Q: The target is a bacterial peptidyl-prolyl cis-trans isomerase: MVDQATQGLTNEGLQIETTTEGTGVAAIVGDTVLVHYTGKLDDGTVFDSSVENGRSPIEFTLGQNKVIKGWEQGIVGMKVGEKRHLVIPPALAYGAAGLGSVPPNATLNFDVELVEVVAPSDAAATPPSK

The starting nanobody, numbered sequentially along its chain, is: QVQLQESGGGLVQAGGSLRLSCAASGITSDVYYVAWYRQTPGKQRERIAIIRLDGSIDYVDSVKGRFTISRDDAKNTMYLQMNSLIPEDTAVYYCNLAFNYVSPDSVFWGRGTQVTVSS

This is the structural model for those sequences.
């Protein structure tokens, strides 16, 4: 069973904390979502943000490996308007290689907000019309 | 289809200079950063210079004062001016950019250009 922890530490070392509760149905694998985020290194340095510099939320489908593993695990189960703090170990992010401003073996600290479910999964969205 | 192509590498004597160029094609939105990496055989790639979205620039200590990263947005080209070269600068140099740090498919690398600094 895929465990979408709402609080605490997962078996792979992902920490999840809900910082603002959302409403409605929880997002599931197959949903296409819009997410605002800010990513920080352990020293507080912001390395990426969708809310600063005029950027937009990122759109992606959960469960299709379109985002780093810590996001795939940490965003499932969010409700619209929910905010989470994710502490993502390097194995669920950029590992020993790092990337850009993210150094090798970095833990990533993300604040994320589920803004919208833009297209629900086929399993949830398509009862037969007739 | 974003593609990156480095040029300007080659053989140079210690104390000399080279200017590397990285031409980018297929750019359709603002990049979060542009960077130069280098790699010697048997080692991981090292990020040696970066320009971030806010315009801030950082270098690793080993190249500070000798290397200068810059970009020309009108030409979609970034540069690495390398002065006072030493043999330890011998490596394959890669340009790199990303549109965000969340989507692996938003990260792009060039093929690399060899720089060899003779003593």

A: All structures and effects of sequence changes here are computed predictions, not measurements.

Q: The first round swaps V102->R and S103->D in the binder's CDR3. V102 sits among the target's Y37, I58, V67, W71 and F110 and pairs backbones with its I68; S103 only grazes the target. Does this leave predicted affinity intact?

A: No, predicted affinity drops sharply, and no reliable complex emerges. Arginine probably fits that hydrophobic pocket badly, though the aspartate may share the blame.

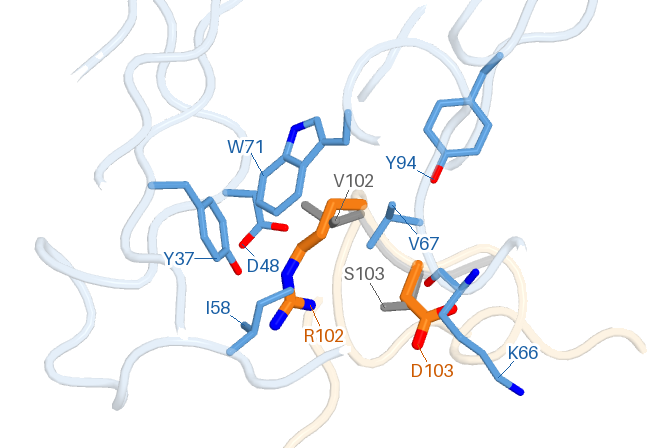
V102->R and S103->D near target Y37, V67 and W71, with old side chains gray, new ones orange and target residues blue. Throughout, dashed lines are the polar contacts of just the one model drawn; a bond that most other predictions lack is treated as absent in the text.

Q: Next come Y33->D in CDR1, and N100->D and Y101->R in CDR3. Y33 touches target L99 and G100, and N100 makes little contact. Y101 lies against target F47, D48, L99, G100 and V102, hydrogen-bonding to D48, Y94 and S101. Is this variant predicted to bind weaker than the starting design, or stronger?

A: Much weaker, the prediction says; its position on the target is uncertain. Replacing contacting rings with charges plausibly undoes the fit, but no swap is isolated.

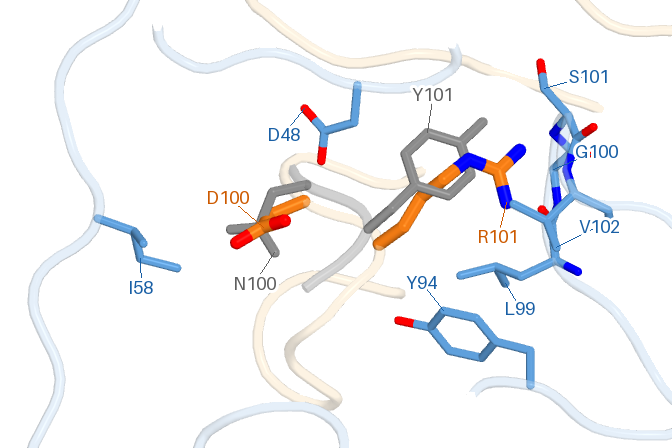
Y101->R and N100->D, overlaid on the earlier pose, near target D48, Y94 and L99.

Q: The binder's R52, in CDR2, hydrogen-bonds to target S101, and its P104, in CDR3, rests on target V67. Which better describes R52->Y with P104->R in the model: a stronger binder or a weaker one?

A: A far weaker one, by prediction, with no dependable placement. Losing the hydrogen bond or proline's stiffening of the loop could each matter.

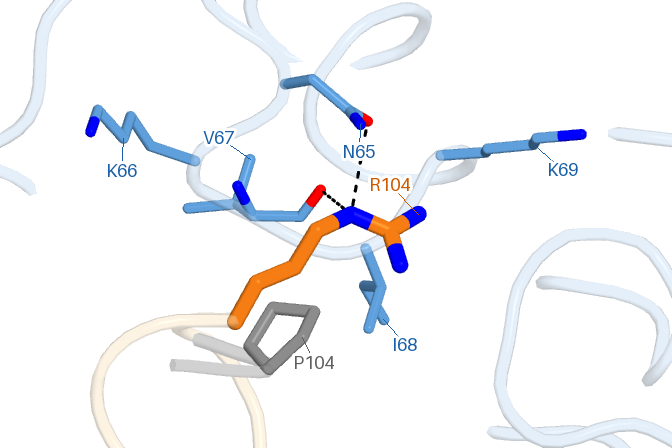
P104->R near target K66, V67 and I68.

Q: Y33->L removes the ring beside target L99 and G100, while L53->F enlarges a CDR2 residue touching target N53. Is this variant expected to be a weaker or stronger partner?

A: Apparently neither, in the prediction. F53 reaches target E52, N53 and R55, but L33 makes only glancing contact, and the binder's R47 and I50 leave target G100. Gains and losses may cancel, and the starting design stays.

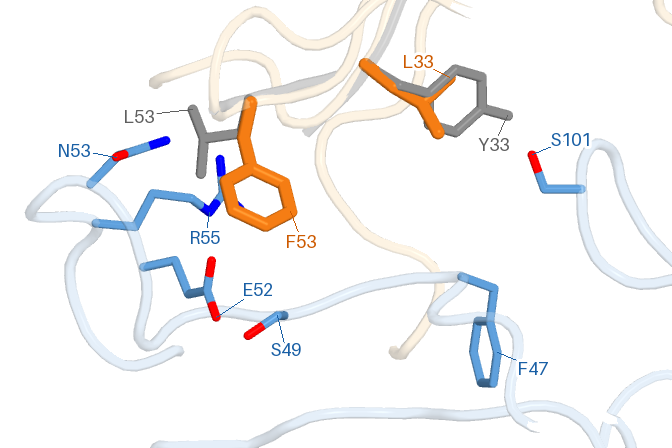
L53->F and Y33->L near target E52, N53 and R55, with the old binder overlaid on the new pose.

Q: I50->T changes a CDR2 residue touching target G100, and Y101->L replaces the ring between target F47 and V102. Are they tolerated without loss of computed affinity?

A: No, affinity is predicted to fall. T50 makes no lasting contact. L101 keeps the backbone bonds to target D48 and Y94 but loses target G100, S101 and V102. Both smaller side chains seem to fall short of that loop.

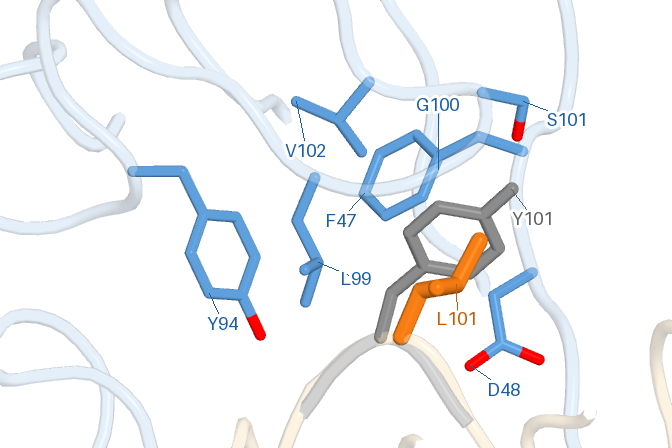
Y101->L near target F47, Y94 and the L99 to V102 loop.

Q: In CDR1, D30 grazes target R55 and Y33 touches target L99 and G100. In CDR3, F99 bonds to target R55 through its backbone. Would the nanobody be expected to bind better or worse after D30->N, Y33->F and F99->L?

A: Worse, the model suggests. F33 keeps the tyrosine's contacts, but N30 loses touch, the bond to R55 goes, and the binder's V102 slips from target I58 and V67. A looser seat in the pocket may explain it.

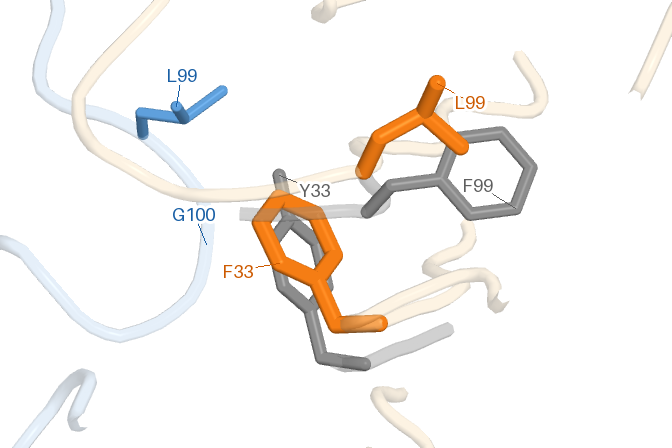
Y33->F and F99->L, with target L99 and G100.

Q: V31, in CDR1, has no stable contact, and L53 touches target N53. Do V31->S and L53->Y leave modelled affinity intact?

A: Predicted affinity actually increases, making this the best design so far. S31 meets target R55, Y53 lies against target E52 and hydrogen-bonds to it, and the binder's Y33 now bonds to target D48. Hydroxyl groups probably suit this charged patch, though the swaps share the credit.

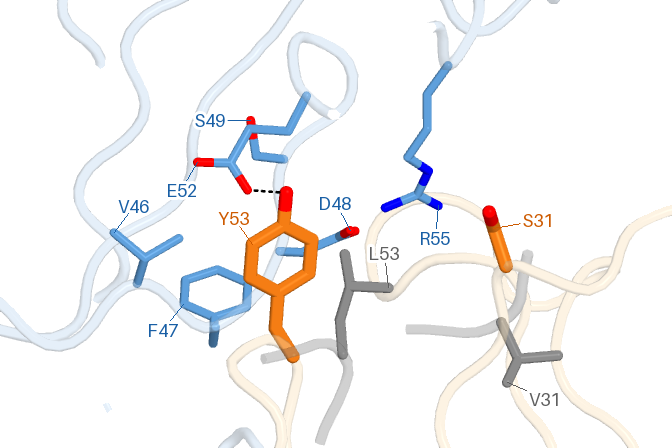
L53->Y and V31->S near target D48, E52 and R55, with the old binder overlaid on the new pose.

Q: From there, S31->N changes the residue against target R55, and Y33->W removes the hydroxyl bonded to target D48. Would this be expected to bind weaker than the best design so far, or stronger?

A: Stronger, as modelled, so both swaps carry forward. N31 only skims R55, but W33 covers target L99 and G100 while the binder's Y53 takes over bonding to D48. That arrangement may satisfy both the nonpolar loop and the acid.

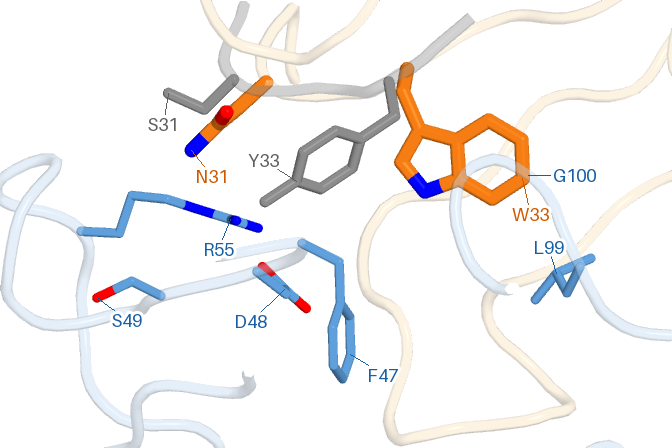
Y33->W and S31->N near target D48, R55, L99 and G100.

Q: Now W33->Y shrinks the ring on target L99 and G100, and F99->L changes the residue whose backbone bonds to target R55. Which describes the predicted result: a stronger binder or a weaker one?

A: Neither; it is predicted to bind equivalently and is not kept. Y33 reclaims target D48, and Y53 gains target V46, S49 and E52. Possibly offsetting this, the binder loses its bond from position 99, R52's bond to target S101 and D105's salt bridge with target K66.

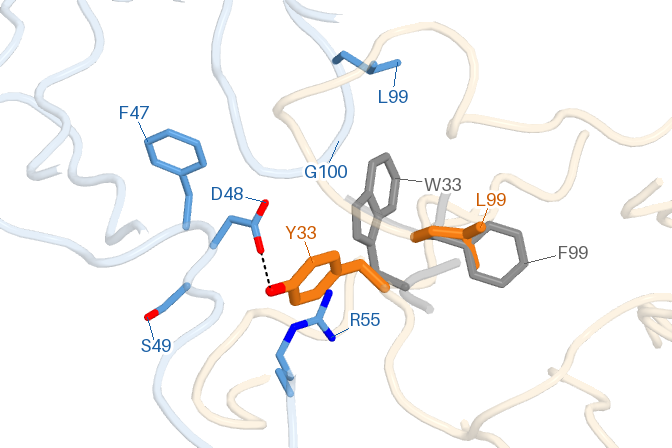
W33->Y and F99->L near target D48, R55 and L99.

Q: The binder's N31 skims target R55, its Y101 spans target F47 to V102, and its S103 bonds to target K66's backbone. Is the N31->D, Y101->N and S103->Q variant modelled as a weaker or stronger partner?

A: Far weaker, it appears, with no trustworthy binding mode predicted. Asparagine cannot fill the tyrosine's space, a likely cause, although the other swaps may contribute.

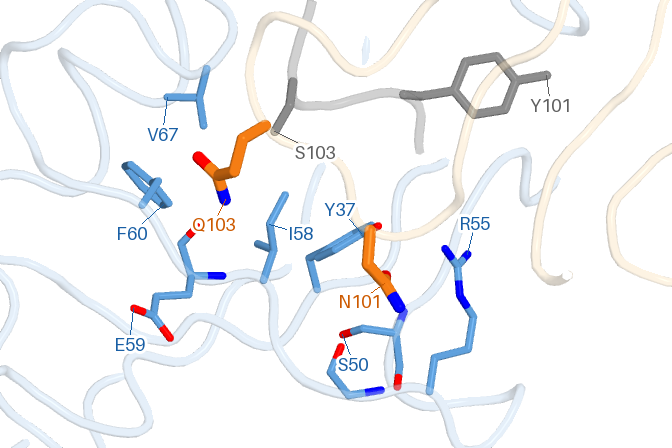
Y101->N and S103->Q, overlaid on the earlier pose, with target Y37, R55, I58 and V67.

Q: Is W33->Y, at target L99 and G100, tolerated without loss of computed affinity alongside R52->H, which replaces the arginine bonded to target S101?

A: No, predicted affinity is lost. H52 keeps that bond and nestles against the serine, but Y33 touches only target G100, and Y53 lets go of target D48. Leaving that acid without either tyrosine's hydrogen bond may be the cost.

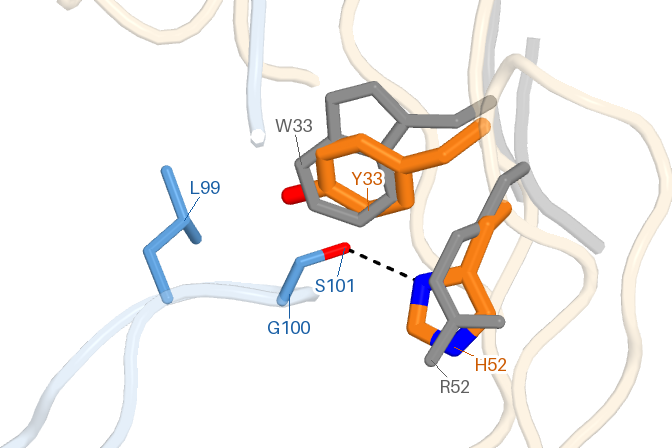
W33->Y and R52->H near target L99, G100 and S101.

Q: R52->Q alters the same partner of target S101, and V102->Y puts a ring where valine meets target Y37, I58, W71 and F110. Would predicted binding be better or worse?

A: Much worse, apparently, as the prediction finds no convincing complex. Given the earlier arginine result, the pocket may be too tight for large side chains, though neither swap there is tested alone.

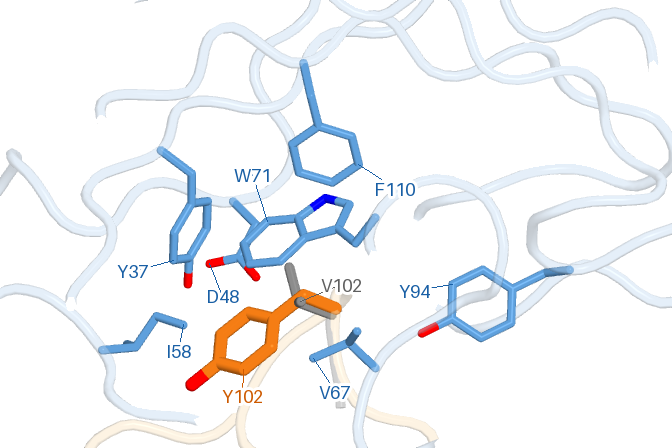
V102->Y among target Y37, I58, W71 and F110.

Q: R52->Y again replaces the arginine at target S101, and Y101->D replaces the ring against target F47, D48 and L99. Do they leave expected affinity intact?

A: No, computed affinity plunges, and the binder has no settled position. Aspartate would remove the ring's contacts and bring negative charge near target D48. Tyrosine at 52 is also suspect, having featured in another steep drop.

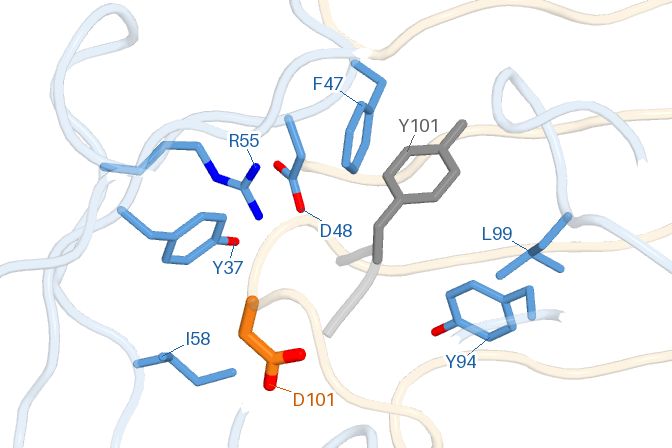
Y101->D, overlaid on the earlier pose, near target F47, D48 and Y94.

Q: W33 still covers target L99 and G100, R52 bonds to target S101, and F99's backbone to target R55. Is the variant combining W33->Y, R52->H and F99->L predicted to bind weaker or stronger?

A: Stronger, by prediction, and this becomes the best design so far. Y33 hydrogen-bonds to target D48 and R55, H52 holds target S101, and Y53 spreads over target V46, F47 and S49. Without R52->H the variant is level, and without F99->L it is worse, so the two appear to depend on each other. The binder's L99 has no lasting contact; perhaps it gives the tyrosines room to settle.

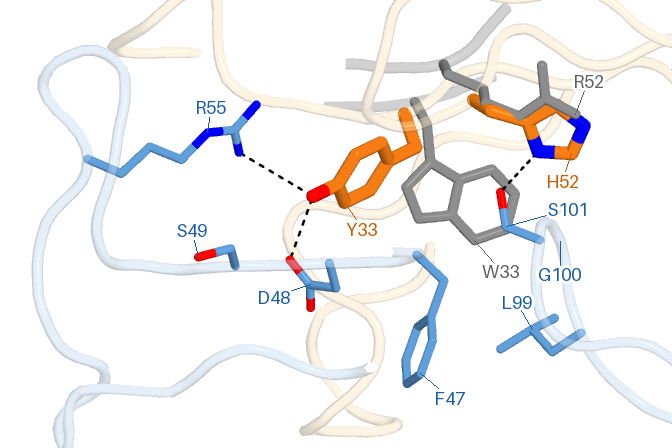
W33->Y and R52->H near target D48, R55 and S101.

Q: The binder's N31 now rests on target R55, its N100 grazes target Y37, D48 and I58, and its Y101 still reaches target L99 through V102. Are N31->P, N100->R and Y101->S expected to make a stronger binder or a weaker one?

A: A weaker one, in the model. P31 loses contact, and R100 bonds to target S56 but approaches the like-charged target R55. The serine at 101 keeps the backbone bonds yet abandons the target's L99 loop, while Y33 leaves target D48. The lost contacts and repulsion probably outweigh the new bonds.

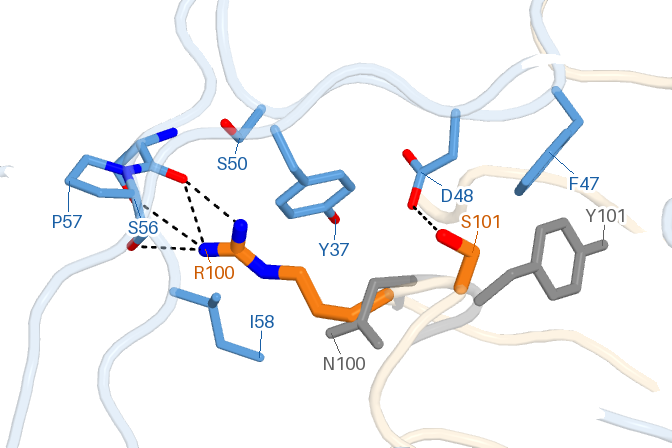
Y101->S and N100->R near target F47, D48, S56 and I58.

Q: Y33 bonds to target D48 and R55, while Y53 covers target V46 through S49 and R55 and bonds to target E52. Is the Y33->L and Y53->L variant computed to be a weaker or stronger partner?

A: Weaker, the prediction indicates. L33 just brushes target F47, and L53 retains only target F47 and D48. Leucine lacks a hydroxyl, so the hydrogen bonds vanish. Leucine at 33 seems to cost little in the earlier round, perhaps because Y33 has no such bonds in the starting design.

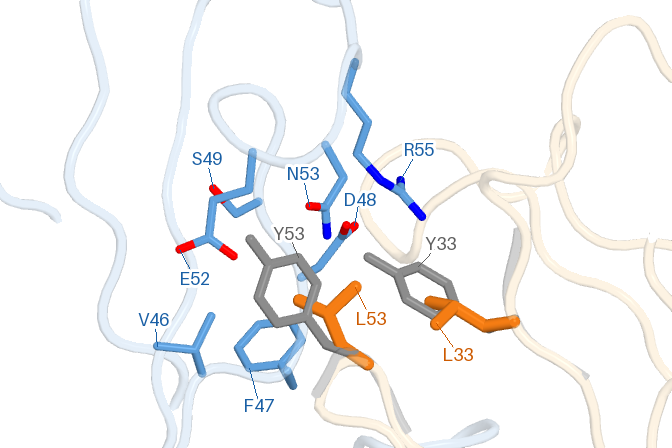
Y53->L and Y33->L near target F47, D48, E52 and R55.

Q: Which design is best overall?

A: The one carrying V31->N, R52->H, L53->Y and F99->L, with tyrosine restored at 33. It is predicted to bind far better than the start, with a confidently modelled interface: QVQLQESGGGLVQAGGSLRLSCAASGITSDNYYVAWYRQTPGKQRERIAIIHYDGSIDYVDSVKGRFTISRDDAKNTMYLQMNSLIPEDTAVYYCNLALNYVSPDSVFWGRGTQVTVSS

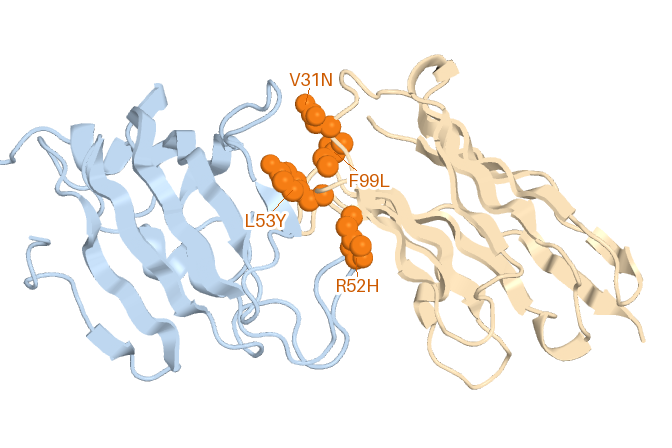
The final complex, with the target pale blue, the binder pale orange and side chains that differ from the start as orange spheres.

Q: What does this target want from a binder?

A: The predictions favor a CDR3 anchor: compact, hydrophobic V102 in the pocket lined by target Y37, I58, V67, W71 and F110, and aromatic Y101 reaching from target F47 to the L99 loop. The binder's P104 against target V67, and its S103 and D105 at target K66, support that anchor.

On the charged patch of target D48, E52 and R55, they favor rings that can hydrogen-bond, as Y33 and Y53 do. Target G100 and S101 are held by the binder's I50, H52 and framework residues Y37 and R47, with H52 favored only alongside leucine at 99.

They disfavor charged or bulky residues at 102, charged or smaller ones at 101, tyrosine at 52, and leucines replacing both Y33 and Y53. Because every round combines swaps, these preferences are firmer for combinations than for single residues.